Side-chain replacements in a nanobody directed at a DUF4440 protein

The target was a DUF4440 domain-containing protein from an Acidobacteriota bacterium. Its binding site comprised a face of beta strands and adjoining loops, including a stretch near the C-terminus.

Target sequence: MASLSEHLLELEKKLLDPPLRRTPEMLAPMLADNFVEFGSSGRKYDKKQVLYQLSRQLPAQLTIEEFRVVELALDAALVTYRARAESADRKGEKYSLRSSIWIQHTGQWQMMFHPGTLVAENRPVKKSAFPFTNKPEGA

The binder was a nanobody (VHH) of 116 residues, with this starting sequence: QVQLQESGGGLVQAGGSLRLSCAASGNIFEGTIMGWYRQAPGKEREFVAGIFEEITFYADSVKGRFTISRDNAKNTVYLQMNSLKPEDTAVYYCAAINLVEIEVYWGQGTQVTVSS

Backbone model:
């Protein structure tokens, strides 16, 4: 059976998949009903607002690197990864650190939180005190 | 930039209660999971409870007995531990997990000992 880390990685990849992002009805089951995204200047966006935004945005092509999981409970996990984008403005590769909270309800994992403001960062997550539960140092 | 100080640990008889506090010396706000981990001798540190915004998470072994709460005005997180068992004996650590910067901060720990 796939590990929790492998399962959440596949879900994160689906959220980045351009055909799926153009069909928000296919993405809706992957977000929890209490989903929240923190935007710039402290604004919060709910599930309906985020799905609407995704349907109107051209997706950037992103590669997931250094995928990590912290198991918070049997039904809750924190995900972190580094996203690599090909230059959108032709200035080379760009990196960001990303995180999300996933919860499990009735056997299905759904994203409950995602920060909308990204930190531009070219470093791996190296805090050795982080309570990661998976092993891939280089995903 | 965040310093965490736990307090409220001690010796208690099985069935008793304790309340742990975790005072933060910095702004611990948006985008941070505040949580409690514990480590018994010879075992790995394990998750106990966490709070993010107003959403709480609990390890199965403590559900119904422990309650996490936060006082934003005091920059303090609490763990109310009821119906304590000898198996709850451990050093309890407060943790702040910043999801935006992807940083974690740990307190120094407070000992909880539950006697039969």
């Amino acid at each position: 059976m796939a590990s929790l880390s492998e399962h959440l990685l596949e879900l994160e990849k689906k959220l980045l998949d351009p055909p799926l992002r153009r069909t928000p009805e296919m993405l809706a089951p992957m977000l929890a009903d209490n989903f929240v995204e923190f935007g710039s200047s402290g604004r919060k966006y709910d599930k309906k607002q985020v799905l609407y935004q995704l349907s109107r945005q051209l997706p950037a092509q992103l590669t997931i690197e250094e995928f990590r999981v912290v198991e918070l409970a049997l039904d809750a996990a924190l995900v972190t990864y580094r996203a690599r984008a090909e230059s959108a403005d032709r200035k080379g590769e760009k990196y960001s650190l990303r995180s999300s909270i996933w919860i499990q309800h009735t056997g299905q994992w759904q994203m409950m939180f995602h920060p909308g403001t990204l930190v531009a960062e070219n470093r791996p997550v190296k805090k050795s005190a982080f309570p990661f539960t998976n092993k891939p140092e280089g995903a | 930039q965040v310093q965490l100080q736990e307090s409220g640990g001690g010796l208690v008889q099985a069935g008793g209660s304790l309340r742990l506090s975790c005072a933060a010396s910095g702004n611990i706000f948006e985008g941070t999971i505040m949580g409690w981990y514990r480590q018994a001798p010879g075992k790995e540190r394990e998750f106990v409870a966490g709070i993010f915004e107003e959403i709480t998470f609990y390890a199965d072994s403590v559900k119904g007995r422990f309650t996490i709460s936060r006082d934003n005005a005091k920059n303090t997180v609490y763990l109310q531990m009821n119906s304590l068992k000898p198996e709850d004996t451990a050093v309890y650590y407060c943790a702040a997990i910043n999801l935006v910067e992807i940083e974690v901060y740990w307190g120094q720990g407070t000992q909880v000992t539950v006697s039969s």

Every structure and binding outcome described here was computed, and none was measured. Residues were numbered sequentially along each chain, not by an antibody scheme. Each mutant was made from, and compared with, the best design so far, called the incumbent.

The first mutant, I102N, changed a CDR3 isoleucine that lay against target Thr80, Leu97, Arg98, Ser99 and Phe130. Introducing it sharply lowered the predicted affinity. The binder could no longer be placed reliably, probably because a polar amide was a poor substitute for hydrocarbon in this niche.

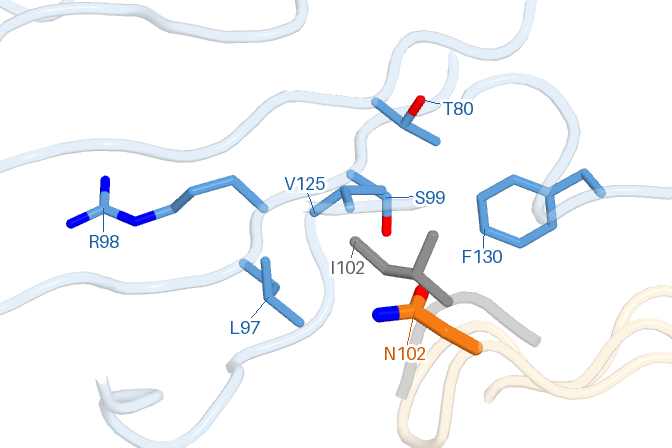
I102N beside target Thr80, Leu97, Arg98 and Phe130, with the old side chain gray, the new one orange and target residues blue. Only one of the repeated predictions is pictured each time, with dashes for its possible hydrogen bonds; a bond that most other predictions lack is treated as absent in the text.

E53Q altered a CDR2 glutamate that rested on target Phe38 and formed a salt bridge with target Lys44. With it in place, the modelled binder underperformed the incumbent. Gln53 only grazed target Phe38, Met112 and Phe113, the pose shifted, and binder Arg45 met target Pro136. The cost may have come from the shift or from an amide among nonpolar neighbours, and not necessarily from the lost charge.

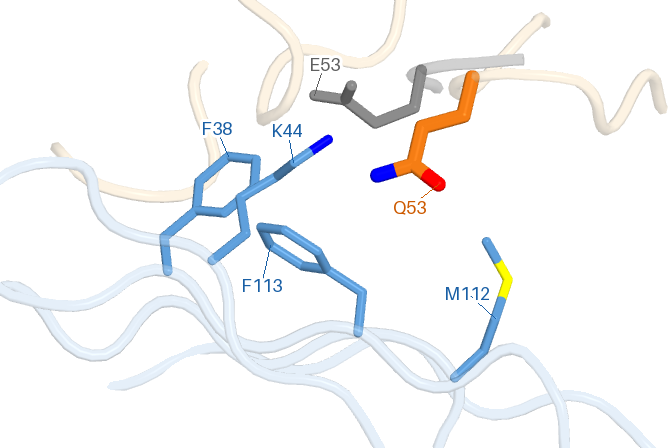
E53Q with target Phe38, Lys44, Met112 and Phe113.

I97L exchanged a CDR3 isoleucine, packed against target Phe130, for its isomer. The mutant was predicted to come out ahead and became the incumbent. The new leucine made only light contact with target Leu78 and Phe130, and binder Ile102 lost its packing against target Thr80. These contacts did not explain the gain.

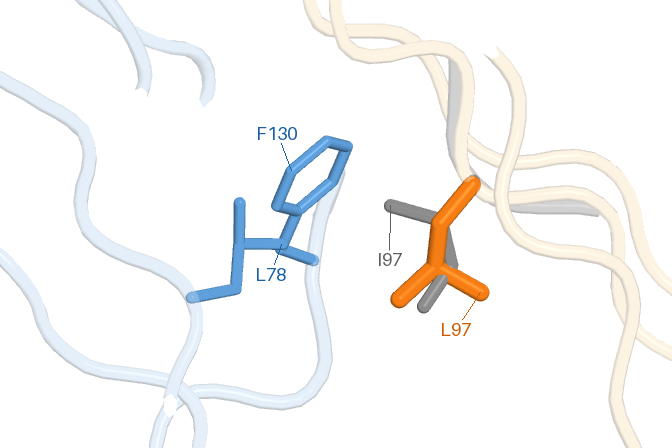
I97L with target Leu78 and Phe130.

Y58H+L97P changed a CDR2 tyrosine that brushed target Ala73, along with the leucine just installed near target Leu78 and Phe130. Introducing the pair greatly reduced the computed affinity, and no dependable pose emerged. Proline restricts the backbone and may have distorted the base of CDR3, but the two effects were not separated.

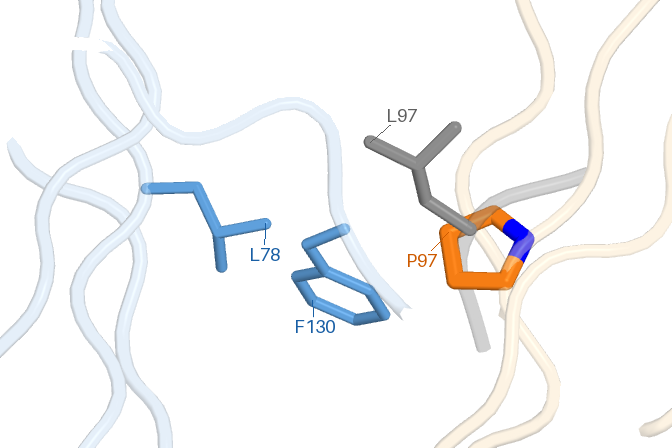
L97P laid onto the earlier design's pose, with target Leu78 and Phe130.

E53L put a nonpolar side chain in place of the CDR2 glutamate paired with target Lys44. With this replacement, the binder was predicted to match the incumbent, which was retained. Leu53 lightly touched target Val36 and Phe38. The salt bridge thus seemed dispensable, perhaps because leucine suited these nonpolar neighbours better than glutamine had.

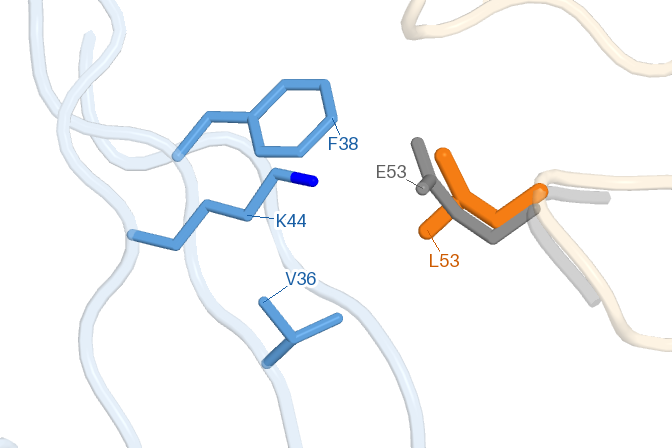
E53L with target Val36, Phe38 and Lys44.

I102A shortened the CDR3 side chain that contacted target Leu97, Arg98, Ser99 and Phe130. If tested, this mutant would be expected to fall far behind the incumbent. Its position on the target was left uncertain. Since alanine is also nonpolar, the niche apparently needed bulk as well as hydrophobicity.

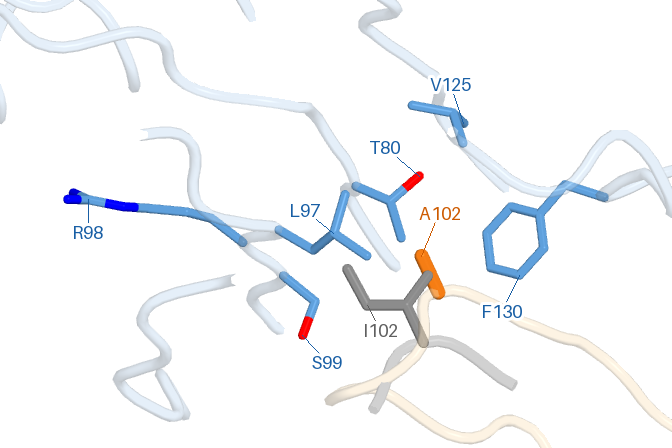
I102A with target Thr80, Leu97, Arg98, Ser99 and Phe130.

N98D placed a negative charge at a CDR3 position that skimmed target Phe130. Introducing it left the predicted affinity about the same, and it was not carried forward. Asp98 made the same marginal contact, suggesting that the target made little distinction between amide and carboxylate here.

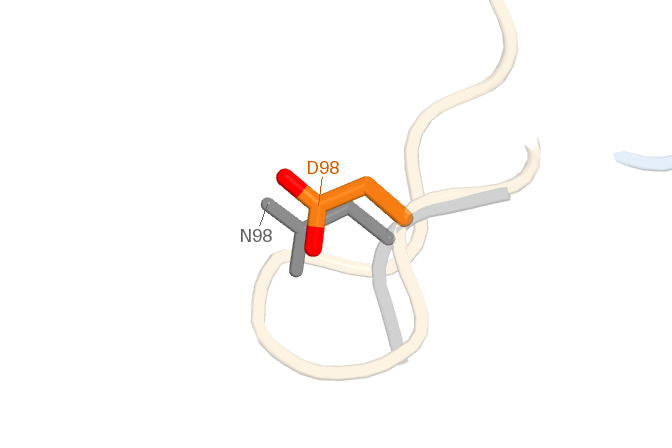
N98D in the binder, with no target residue near enough to be drawn.

E103Y replaced a CDR3 glutamate that formed a salt bridge with target Lys126. With tyrosine in place, the modelled binder underperformed the incumbent by a wide margin and had no well-defined binding mode. An acidic side chain may have helped to hold this lysine-bearing target loop, although the bulk of the ring could also have interfered.

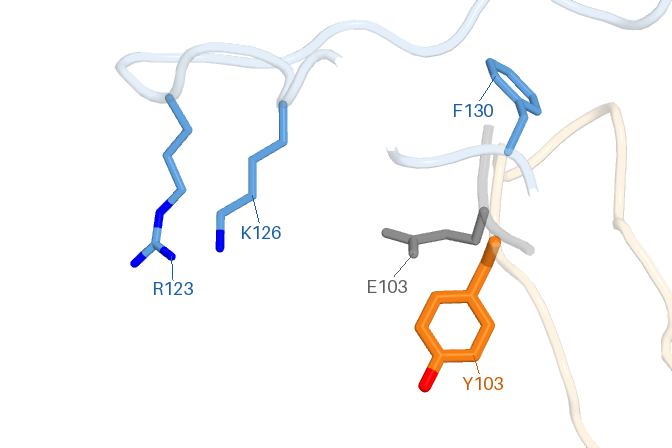
E103Y with target Arg123, Lys126 and Phe130.

I33D changed a CDR1 isoleucine that sat against target Ile101. The mutant was predicted to finish far behind the incumbent, and no trustworthy complex was obtained. A carboxylate on this nonpolar strand surface would probably have had to shed water without gaining a charged partner.

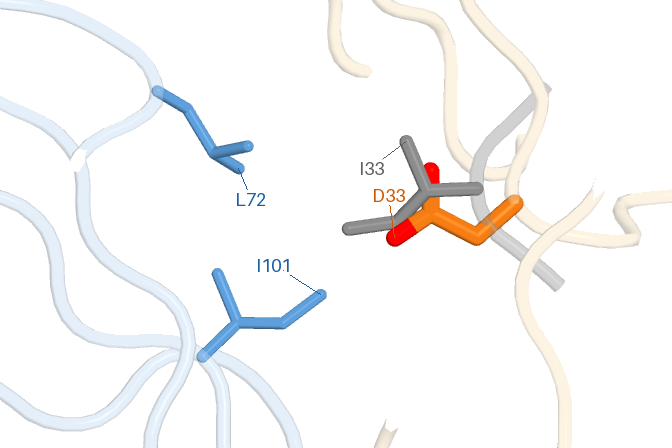
I33D laid onto the earlier design's pose, with target Leu72 and Ile101.

Y58I replaced the CDR2 tyrosine at the edge of the site, near target Ala73. Introducing it raised the predicted affinity, and the new incumbent carried I97L+Y58I. Ile58 only grazed target Leu72 and Ala73, so direct contact explained little. A beta-branched residue may instead have steadied the binder's own strand.

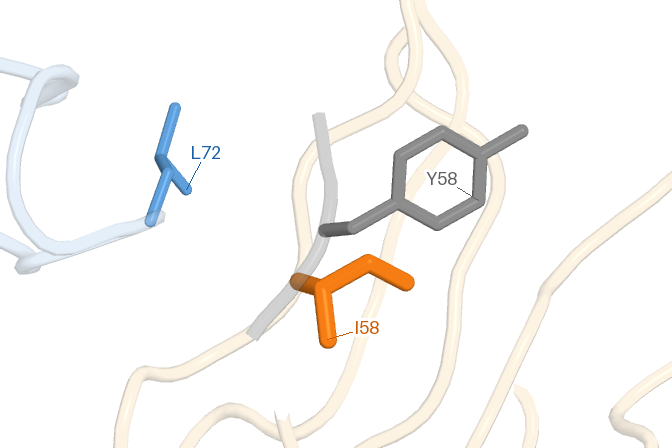
Y58I with target Leu72.

G31S+I102Y enlarged both a CDR1 glycine close to target Phe38 and Phe113 and the CDR3 isoleucine among target Thr80, Leu97, Arg98, Ser99 and Phe130. With both in place, the binder fared far worse than the incumbent in the prediction. Ser31 leaned on target Phe38. Tyr102 hydrogen-bonded to target Thr80 but no longer packed against target Arg98 or Ser99, and binder Glu30 lost a salt bridge to target Lys44. Crowding at either position could have been responsible.

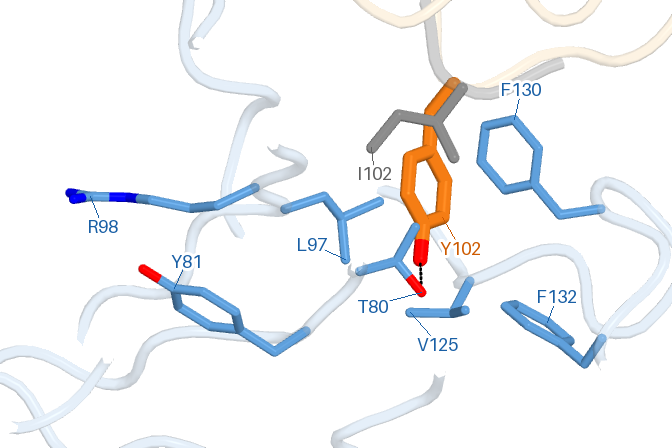
I102Y with target Thr80, Leu97, Arg98, Phe130 and Phe132.

L97Y put an aromatic ring where the binder's CDR3 leucine now rested on target Phe130. If tested, it would be expected to trail the incumbent by a long way. No reliable pose was found, possibly because the space beside the target loop could not take a large, rigid ring with a polar tip.

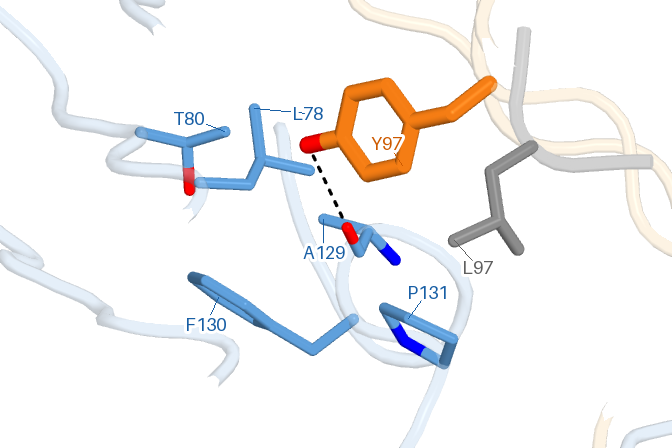
L97Y with target Leu78, Thr80, Ala129, Phe130 and Pro131.

V104M lengthened another CDR3 side chain in contact with target Phe130. Introducing it lowered the computed affinity, although Met104 reached target Ala129 and Pro131 as well as Phe130. The wider contact may not have repaid the cost of ordering a flexible methionine in place of a compact valine.

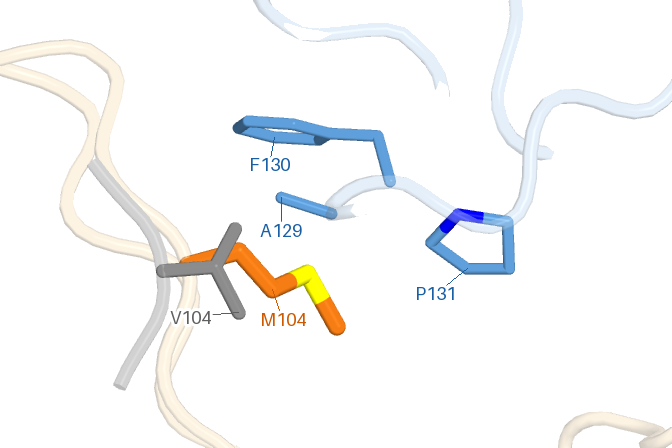
V104M with target Ala129, Phe130 and Pro131.

L97V+E101Y altered two CDR3 residues, the leucine on target Phe130 and a glutamate with no consistent target partner. With the pair in place, the binder was predicted to underperform the incumbent severely. Val97 still met target Phe130, and Tyr101 lay against target Val119 and Arg123, but binder Glu30 lost its salt bridge to target Lys44. That loss in CDR1 suggested a wider disturbance, which could not be assigned to either replacement.

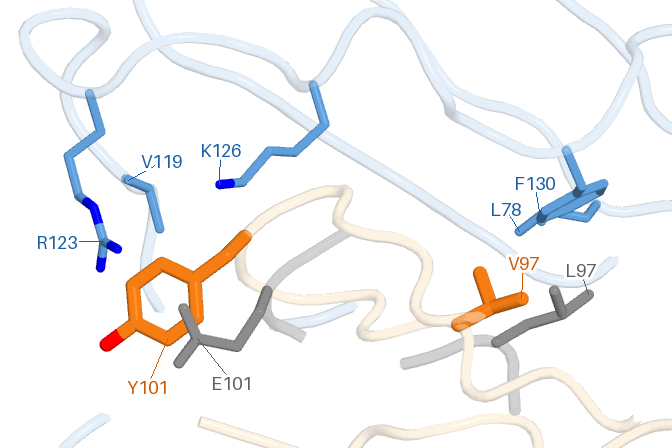
L97V+E101Y with target Leu78, Val119, Arg123, Lys126 and Phe130.

F29S+I102V changed a CDR1 phenylalanine that had no lasting target contact and trimmed the CDR3 isoleucine lying against target Thr80, Leu97, Arg98, Ser99 and Phe130. The mutant was predicted to come out ahead, and both replacements passed into the incumbent. Val102 kept target Thr80, Leu97 and Arg98 but exchanged the other partners for target Pro131 and Phe132. Binder Val104 also gained target Phe132, while binder Tyr37 stopped packing against target Pro131. Valine may have let the target loop settle differently, although a contribution from Ser29 could not be excluded.

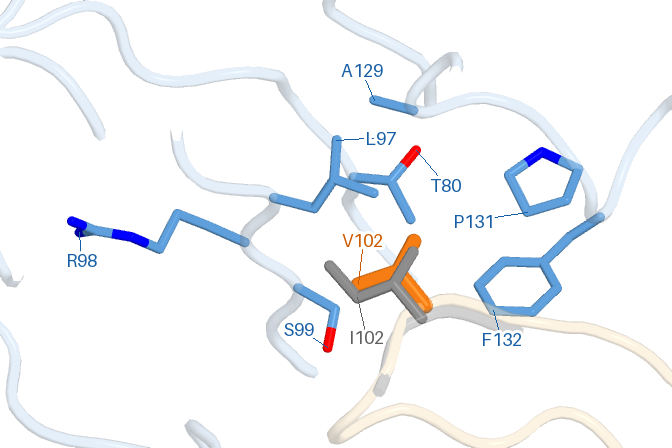
I102V with target Thr80, Leu97, Arg98, Pro131 and Phe132.

G31E added a long, charged side chain at the CDR1 glycine that just reached target Phe38 and Phe113. Introducing it caused a large fall in predicted affinity. Glu31 pressed against target Phe38, where an aromatic surface probably offered little room and no compensation for the charge.

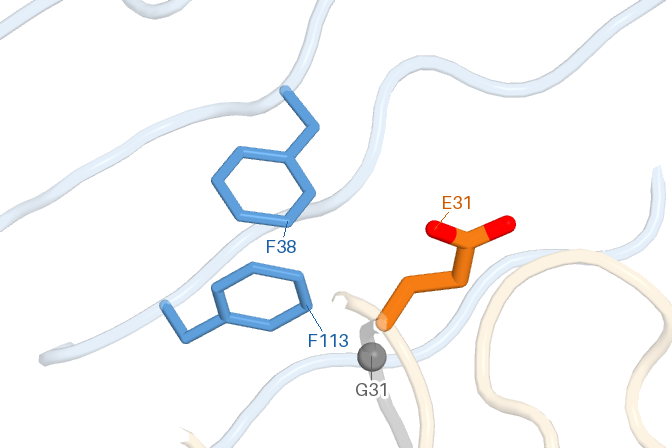
G31E with target Phe38 and Phe113.

V102A cut back the CDR3 valine surrounded by target Thr80, Leu97, Arg98, Pro131 and Phe132. With alanine in place, the modelled binder fell far short of the incumbent. Ala102 retained only target Leu97, suggesting that a methyl group was too small to bridge the target's strands and loop.

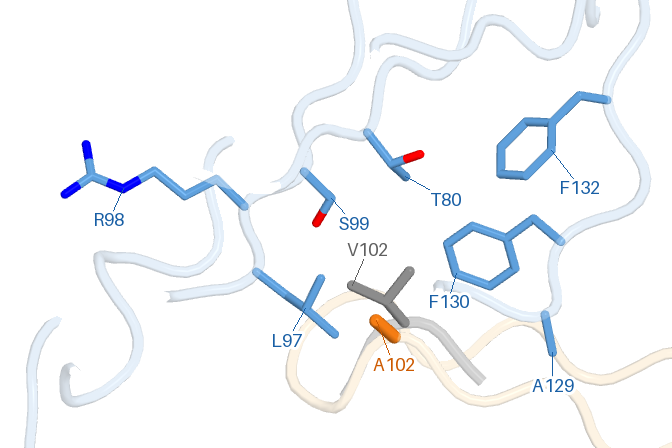
V102A with target Thr80, Leu97, Arg98, Phe130 and Phe132.

The best design overall carried F29S+Y58I+I97L+I102V. It was predicted to bind far better than the starting nanobody, and its interface was modelled with confidence.

Final sequence: QVQLQESGGGLVQAGGSLRLSCAASGNISEGTIMGWYRQAPGKEREFVAGIFEEITFIADSVKGRFTISRDNAKNTVYLQMNSLKPEDTAVYYCAALNLVEVEVYWGQGTQVTVSS

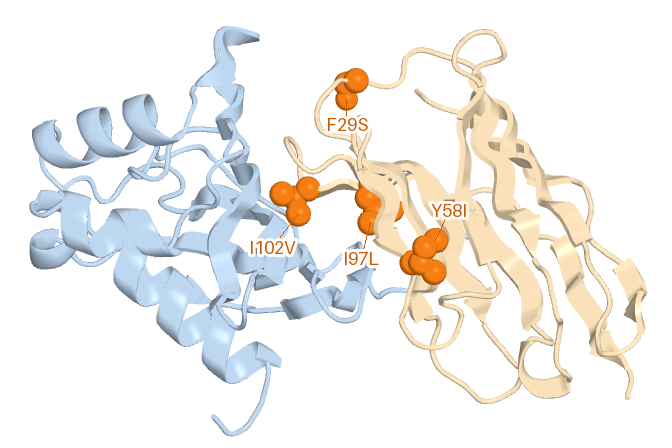
The final complex, with the target pale blue, the binder pale orange and the side chains changed by F29S+Y58I+I97L+I102V as orange spheres.

Taken together, the predictions favored a binder that placed medium-sized aliphatic CDR3 side chains against the target's strands and C-terminal loop. Binder position 102 needed a branched hydrocarbon, isoleucine or valine, with valine preferred when accompanied by Ser29. Leucine did best at binder position 97, and valine was preferred to methionine at 104. In the final model all three met target Phe132, as did binder Leu99, which also covered target Leu78, Ile101 and Phe113 and made a backbone hydrogen bond with target Ser99. At the periphery, isoleucine was favored over tyrosine at binder position 58.

Other contacts came from residues that, like binder Leu99, were never varied. Binder Phe47, Phe52, Ile55 and Phe57 covered the nonpolar strand face, including target Leu72, Ile101 and Met112. Binder Glu30 paired with target Lys44, and the framework residues Tyr37, Arg45 and Trp106 held the target loop from Phe132 to Pro136.

The predictions also favored keeping the binder's small Gly31, nonpolar Ile33 and acidic Glu103, while tolerating leucine at position 53 and aspartate at 98. They argued against acidic side chains at binder positions 31 and 33, glutamine at 53, tyrosine at 97 or 103, and a polar or very small side chain at 102.